Client: This site holds an exposed histidine, the residue that HPt domains use to relay a phosphoryl group. The target is a fungal HPt domain-containing protein: MTTFDQLLDMDDEDDHGFSFSIVSNYFEQAEATFKEMDTALNKGDLSELSRLGHFLKGSSAAIGLSKVKKTCERIQNIGNRQDGEERLTEAEALKRIESLLEQVKEEYAEAEAHLKSIYEEAR

The starting design is an 89-residue minibinder: RRRRRRRRRRLVDEFREYFNQLISTFRKTFPKDDKKVDKIVDNFTKYLKRVFEDFLDDFEKTGDEESLKFFFNFLSQLFEKFLKYLKRL

Folding the sequences together gives this model.
Amino acid sequence: MTTFDQLLDMDDEDDHGFSFSIVSNYFEQAEATFKEMDTALNKGDLSELSRLGHFLKGSSAAIGLSKVKKTCERIQNIGNRQDGEERLTEAEALKRIESLLEQVKEEYAEAEAHLKSIYEEAR
Amino acid sequence: RRRRRRRRRRLVDEFREYFNQLISTFRKTFPKDDKKVDKIVDNFTKYLKRVFEDFLDDFEKTGDEESLKFFFNFLSQLFEKFLKYLKRL
């Protein structure tokens, strides 16, 4: 049983309003976070990218979005130069994060569509 | 490095104990005289336990203290939303 399945089970049998409010809030926060990451990337602000990656990693984990979580973790570690990323220059780190940001936006779009279809079917 | 792993494991055990006490206290706040509310509260605590263990496992593996800070902030927000949900029932 996945973390998302347990999120759905919190609700009453025919009313997923509570779990949907959590998931909807996550969508709003994730999209705002992607905009902040774009800004931080343009400024070359690795510390901010790491902070934002960490935030989205945690929120994605709470919803059960494993791919988004893992890509955010990579962004976090590269931005902080941790877990084998200590040797990267700032330019190399920014280039890697630029690619990962494109990847995570695609992973997010797929997850968003999937979760929305689940709530439409559960109605 | 061994000291950090031992300290990390002690913190994991302490956080698990603290969380279990928090859930126990929270559960006692809702007497079992309403079967619908009781079921909803039980399912809520099951979800919280699953998410907590995932964050704790991540902390044990990575040492990322910021993940635990995120969890407690998430927990606070989630309790607020849940109490509002219960009032609507």
């Amino acid at each position: 049983m996945t973390t998302f399945d347990q999120l759905l089970d919190m609700d009453d049998e025919d009313d997923h309003g509570f779990s949907f409010s959590i998931v909807s809030n996550y969508f709003e926060q994730a999209e705002a976070t992607f905009k902040e990451m774009d800004t931080a990337l343009n400024k070359g602000d690795l510390s901010e990218l790491s902070r934002l990656g960490h935030f989205l990693k945690g929120s994605s984990a709470a919803i059960g979005l494993s791919k988004v979580k893992k890509t955010c973790e990579r962004i976090q570690n590269i931005g902080n130069r941790q877990d084998g990323e200590e040797r990267l220059t700032e330019a190399e780190a920014l280039k890697r994060i630029e690619s990962l940001l494109e990847q995570v936006k695609e992973e997010y779009a797929e997850a968003e569509a999937h979760l929305k279809s689940i709530y439409e079917e559960a109605r | 490095r061994r000291r950090r792993r031992r300290r990390r494991r002690r913190l994991v055990d302490e956080f698990r104990e603290y969380f279990n006490q928090l859930i126990s206290t929270f559960r006692k706040t809702f007497p079992k005289d309403d079967k619908k509310v009781d079921k909803i509260v039980d399912n809520f605590t099951k979800y919280l336990k699953r998410v907590f263990e995932d964050f704790l496992d991540d902390f044990e593996k990575t040492g990322d203290e910021e993940s635990l800070k995120f969890f407690f902030n998430f927990l606070s927000q989630l309790f607020e939303k849940f109490l509002k949900y219960l009032k609507r029932l």

How do they fit together?

Consultant: Every structure and outcome here is computed, and none is a measurement of binding. The binder uses its second and third helices. Its Phe44, Tyr47, Phe82 and Tyr85 gather around the target's Met10 and Phe18, while its Val51, Phe55, Phe70 and Phe74 cover the small target residues from Gly58 to Ala62, near that histidine, His54.

Client: Take a binder mutant with lysine in place of Asn43, alanine in place of Phe52 and glutamate in place of Asp54.

Consultant: It is predicted to strengthen binding greatly and becomes the parent, the design that further changes build on. Lys43 keeps asparagine's hydrogen bond to the backbone of target Asp9 and adds a salt bridge to that residue. The longer Glu54 trades a hydrogen bond with target Thr3 for contact with target Ala61 and a salt bridge to target Lys69. Position 52 has no lasting contact either way. Charge pairing plausibly helps, though no change is isolated.

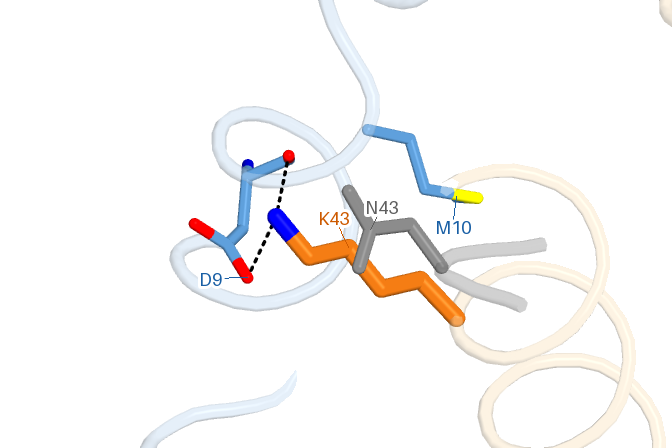
Lysine (orange) in place of Asn43 (gray), with target Asp9 and Met10 in blue. Each close-up shows one of several predicted models, with close polar atoms joined by dashes; a bond that most other predictions lack is treated as absent in the text.

Client: What about phenylalanine in place of Arg50, glutamine in place of Asp58, serine in place of Thr62 and threonine in place of Phe70?

Consultant: That ranks far worse, with no reliable placement on the target. In the parent, Arg50 hydrogen-bonds to the target's Met1 backbone, Thr3 and Gln6, Asp58 pairs with target Lys57, and Phe70 rests on target Phe55. Disturbing them together may remove too much support.

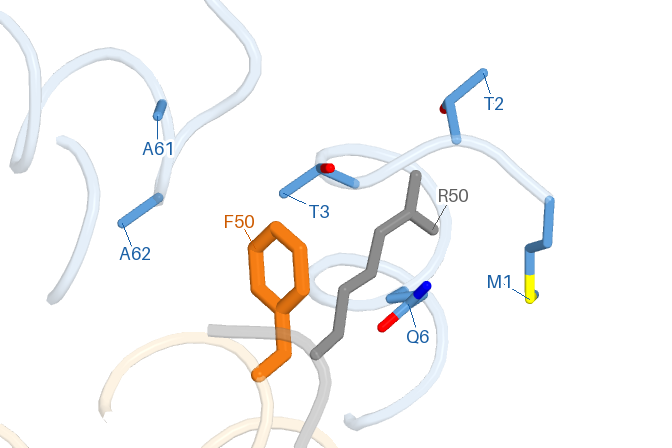
Phenylalanine in place of Arg50, with target residues including Met1, Thr3 and Gln6.

Client: And tyrosine in place of Arg50, glutamine in place of Phe70, leucine in place of Gln77 and tryptophan in place of Lys81?

Consultant: Predicted binding weakens sharply, and the binder shifts. Tyr50 lacks arginine's hydrogen bonds, and Gln70 leaves target Phe55 for target His54. Leu77 and Trp81 find new packing, both reaching target Gln29, but apparently too little to compensate.

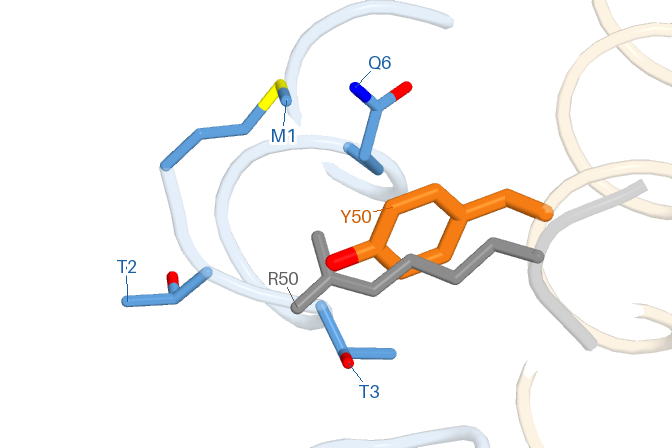
Tyrosine in place of Arg50, with target Met1, Thr2, Thr3 and Gln6.

Client: What does phenylalanine in place of Leu89 do?

Consultant: The ranking is about level, so the parent stays. Either side chain at the binder's end only grazes target Asp12, which probably offers a ring little to grip.

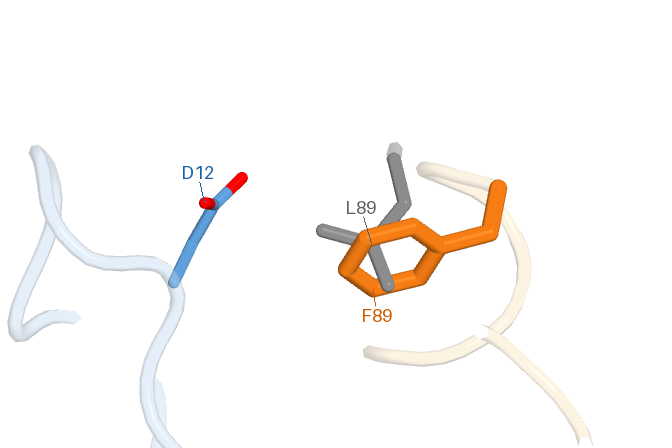
Phenylalanine in place of Leu89, with target Asp12.

Client: How about arginine in place of Lys46, isoleucine in place of Asp58 and isoleucine in place of Leu78?

Consultant: This mutant ranks worse. Ile58 touches target Lys57 but cannot supply aspartate's salt bridge to it, or the hydrogen bond to target His54. Position 46 still skims target Gln6 and position 78 still meets target Ile22, so the missing carboxylate is the likeliest cause.

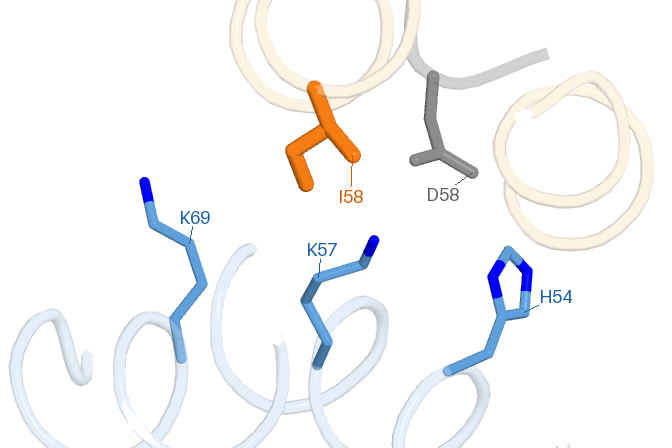
Isoleucine in place of Asp58, with target His54, Lys57 and Lys69.

Client: Suppose we have leucine in place of Arg50, methionine in place of the binder's Phe55, asparagine in place of Ser67 and leucine in place of Phe82.

Consultant: That is predicted to weaken binding greatly. Leu50 touches target Thr3 without arginine's hydrogen bonds, and Asn67 meets target His54 without serine's. Met55 and Leu82 keep their target partners, Gly58 and Phe18. The polar losses may matter, but so may the two missing rings.

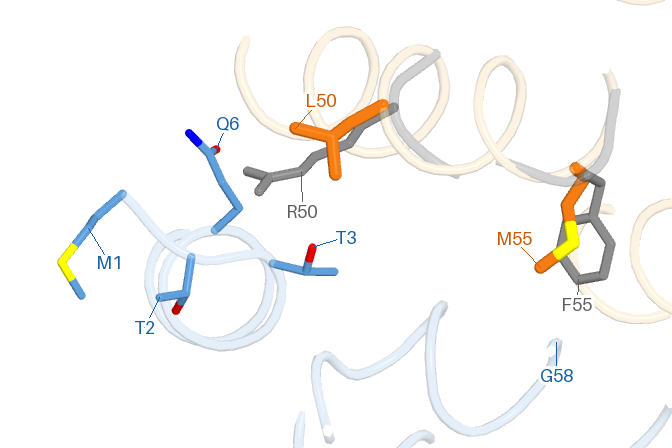
Leucine in place of Arg50 and methionine in place of binder Phe55, with target residues including Thr3, Gln6 and Gly58.

Client: And glutamate in place of Ile40, alone?

Consultant: It ranks far worse, and no trustworthy complex emerges. Ile40 only brushes target Met10, so lost contact explains little. A negative charge may be poorly tolerated between that methionine and the acidic target residues nearby.

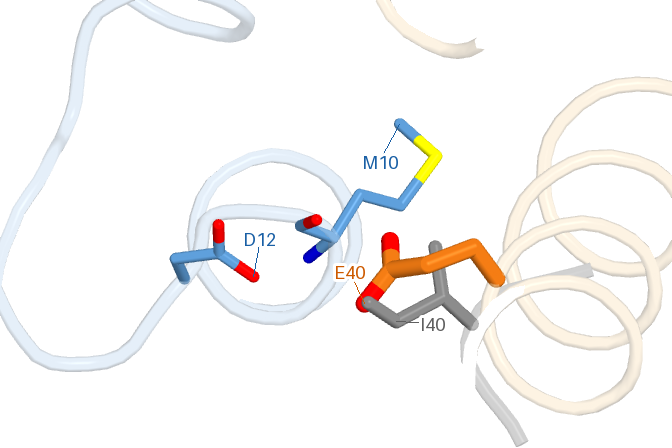
Glutamate in place of Ile40, with target Met10 and Asp12.

Client: What of tyrosine in place of Ile40, tyrosine in place of Thr62 and histidine in place of Gln77?

Consultant: Predicted binding weakens. Both tyrosines add hydrogen bonds, Tyr40 to target Asp12 and Tyr62 to the target's Glu73, Asn77 and Asp83. However, His77 drops glutamine's bond to target Asn25, and binder Phe55 leaves target Gly58. Gains at the edges may not repay a disturbed center.

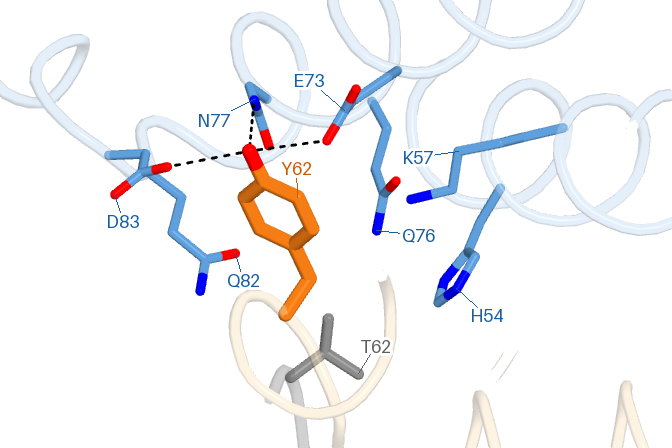
Tyrosine in place of Thr62, with target residues including Glu73, Asn77 and Asp83.

Client: Consider alanine in place of Val51, glutamate in place of Lys81, glutamate in place of Tyr85 and alanine in place of Leu89.

Consultant: The mutant ranks far worse and has no dependable docking. The parent's Tyr85 lies against the target's Met10, Asp11 and Phe18 and hydrogen-bonds to the backbone there, while its Val51 covers target Ala62. Losing that packing while bringing acids toward an acidic loop could explain the result.

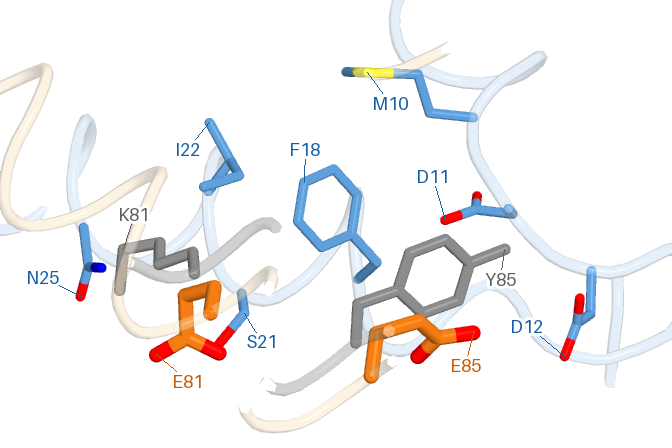
Glutamate in place of both Tyr85 and Lys81, with target residues including Met10, Asp12, Phe18 and Ser21.

Client: What about just tyrosine in place of Val51?

Consultant: It is predicted to weaken binding severely. The ring reaches the target's Gly58 as well as Ala62, but binder Phe55 loses its hold on that glycine, and Glu54 loses its bridge to target Lys69. Tyrosine seems to crowd its neighbors.

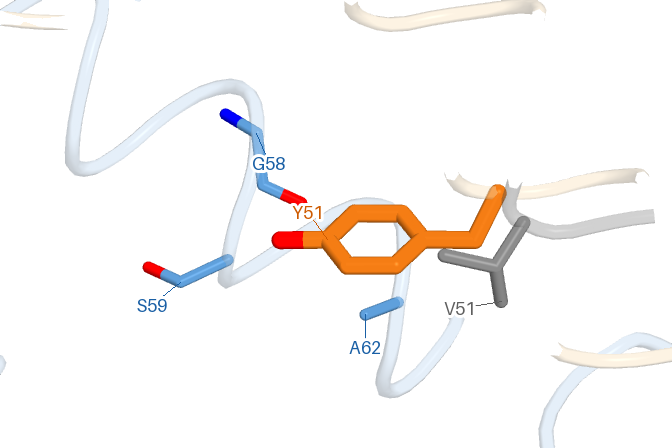
Tyrosine in place of Val51, with target Gly58, Ser59 and Ala62.

Client: And valine in place of Phe44, asparagine in place of Lys46, histidine in place of Asp64 and tryptophan in place of Phe70?

Consultant: That ranks worse. The smaller Val44 keeps target Met10 but no longer reaches target Phe18, a plausible cost. Asn46 makes no lasting contact, His64 moves from target His54 to target Ser50, and Trp70 stays on target Phe55. Their effects cannot be separated.

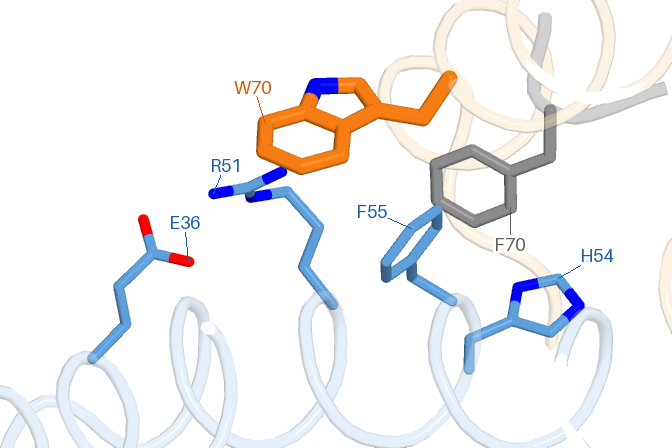
Tryptophan in place of Phe70, with target Glu36, Arg51, His54 and Phe55.

Client: How does histidine in place of Arg50 fare, with valine in place of Glu54 and glutamine in place of Lys81?

Consultant: Binding is predicted to weaken. Of arginine's hydrogen bonds, the shorter His50 retains only that to target Thr3. Val54 cannot pair with target Lys69, and Gln81 slides from target Ser21 to target Ile22. The polar losses look the likelier explanation.

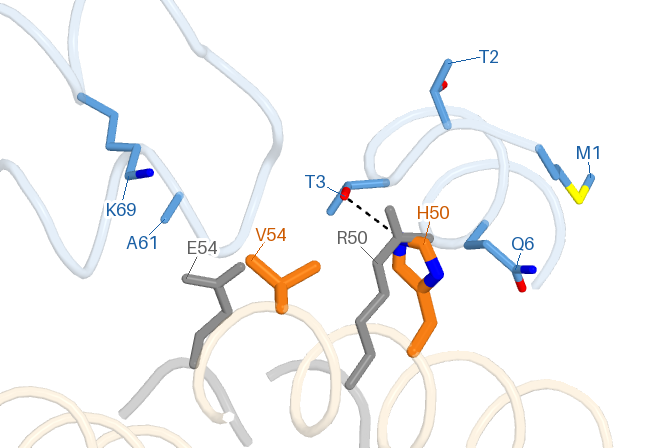
Histidine in place of Arg50 and valine in place of Glu54, with target residues including Thr3, Gln6 and Lys69.

Client: What does isoleucine in place of Phe74 do?

Consultant: It ranks far better and becomes the parent. This third-helix position now sits against target Ser59 instead of target Ala62. Binder Tyr47 and Arg50 gain contact with the target's Thr3 and Thr2 respectively, although Ser67 loses its bond to target His54. A compact, branched side chain may let the helices settle better over these small residues.

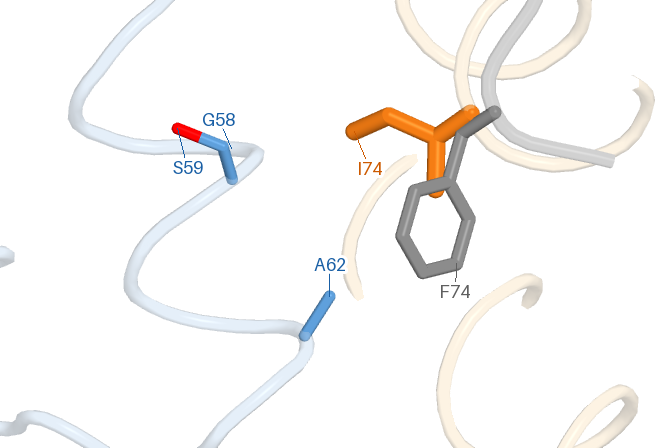
Isoleucine in place of Phe74, with target Gly58, Ser59 and Ala62.

Client: Then serine in place of the binder's Phe55, valine in place of Ile74 and glutamate in place of Arg88?

Consultant: Predicted binding falls steeply. Ser55 gives up target Gly58, Val74 leaves target Ser59 and only grazes target Ala62, and Glu88 loses a faint touch on the target's Gly17 and Phe18. Glycine offers no side chain, so the binder probably has to supply enough bulk to reach this surface.

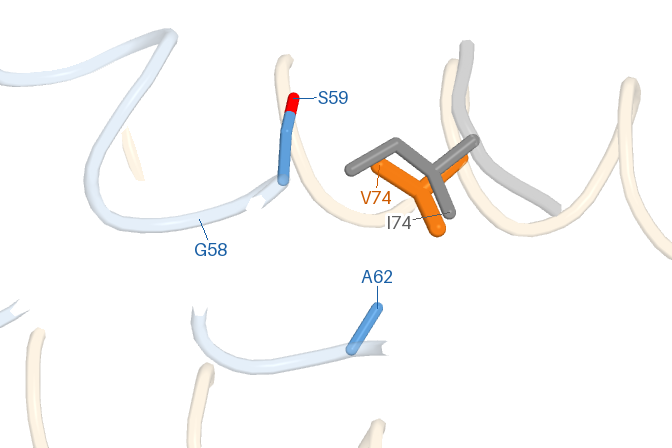
Valine in place of Ile74, with target Gly58, Ser59 and Ala62.

Client: What about leucine in place of Val51, alanine in place of Leu56, lysine in place of Phe72 and phenylalanine in place of Lys81?

Consultant: This is predicted to strengthen binding, and all four changes pass into the parent. Leu51 covers the target's Ala61 as well as Ala62. Phe81 offers a ring to the target's Ser21, Ile22 and Asn25, which lysine already touches in the previous parent. Positions 56 and 72 have no lasting target contact. Improved nonpolar packing is a reasonable inference, but the credit belongs to the set.

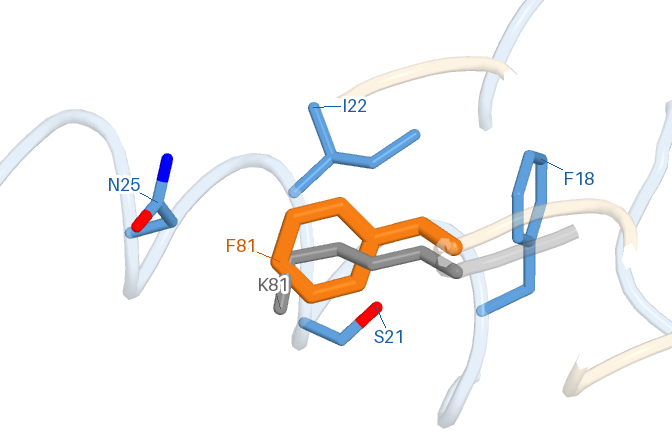
Phenylalanine in place of Lys81, with target Phe18, Ser21, Ile22 and Asn25.

Client: And tyrosine in place of the binder's Phe55, glutamine in place of Glu66, aspartate in place of Phe70 and lysine in place of Glu80?

Consultant: That mutant ranks worse. Tyr55 adds a hydrogen bond to the backbone of target Gly58, but Gln66 forfeits a salt bridge to target Arg51, and Asp70 scarcely reaches the target's His54 and Phe55, whose rings phenylalanine covers. Position 80 stays off the interface. The losses presumably outweigh the new bond.

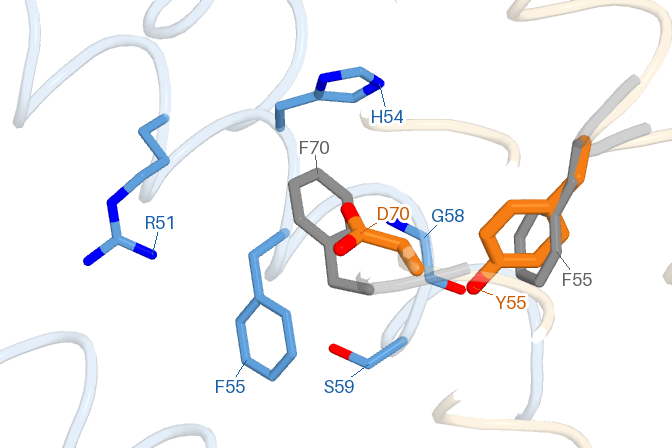
Aspartate in place of Phe70 and tyrosine in place of binder Phe55, with target residues including His54, Phe55 and Gly58.

Client: How about tryptophan in place of Phe70, tryptophan in place of Ile74, serine in place of Gln77 and asparagine in place of Tyr85?

Consultant: It ranks far worse, with a placement too uncertain to read contacts from. The tryptophans may overfill the space near target Gly58, while the other changes remove Tyr85's ring and the glutamine that bonds to target Gln29 in the parent.

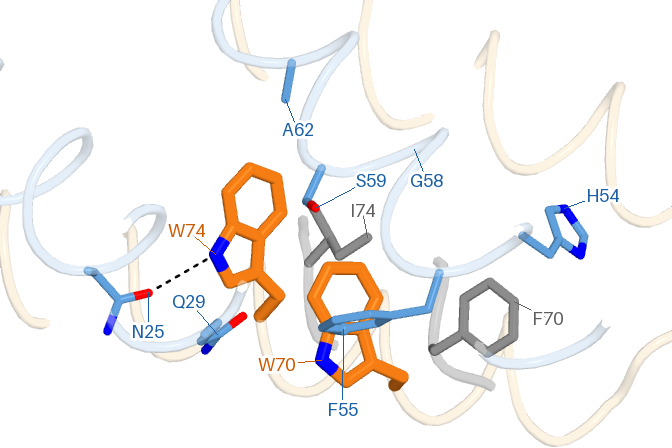
Tryptophan in place of both Ile74 and Phe70, with target residues including His54, Phe55, Gly58 and Ser59.

Client: Which design comes out best?

Consultant: The one carrying Lys43, Leu51, Ala52, Glu54, Ala56, Lys72, Ile74 and Phe81. It ranks far better than the start, with a confidently predicted interface: RRRRRRRRRRLVDEFREYFNQLISTFRKTFPKDDKKVDKIVDKFTKYLKRLAEEFADDFEKTGDEESLKFFKNILSQLFEFFLKYLKRL

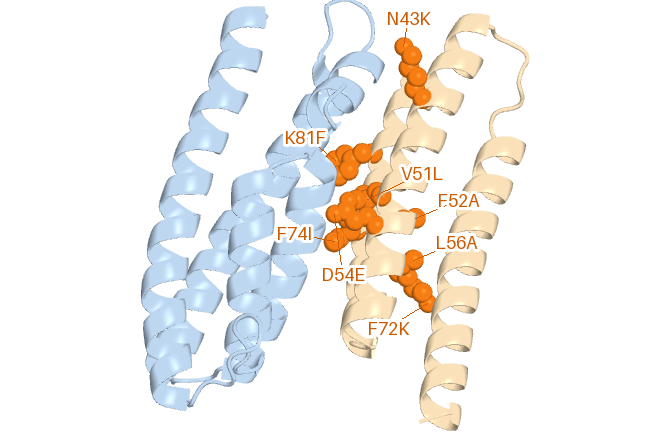
The whole final complex, with the target pale blue, the binder pale orange and side chains that differ from the start as orange spheres.

Client: So what does this target want from a binder?

Consultant: The predictions favor carefully sized nonpolar side chains over the target's Gly58 to Ala62: leucine at binder position 51, phenylalanine at 55 and isoleucine at 74, the last being the only gain isolated by a single change. They also favor binder rings, with Phe44 and Tyr85 on the target's Met10 and Phe18, Phe70 on its His54 and Phe55, and Phe81 by its Ile22.

Around that core, they favor Arg50 hydrogen-bonding near the target's N-terminus, and binder Lys43, Glu54, Asp58 and Glu66 opposite target Asp9, Lys69, Lys57 and Arg51 respectively. Most of these preferences are inferred from combined changes. The clearest things to avoid are glutamate at binder position 40 and tyrosine at 51, and mutants that give up Arg50, Asp58 or Phe70 consistently rank worse.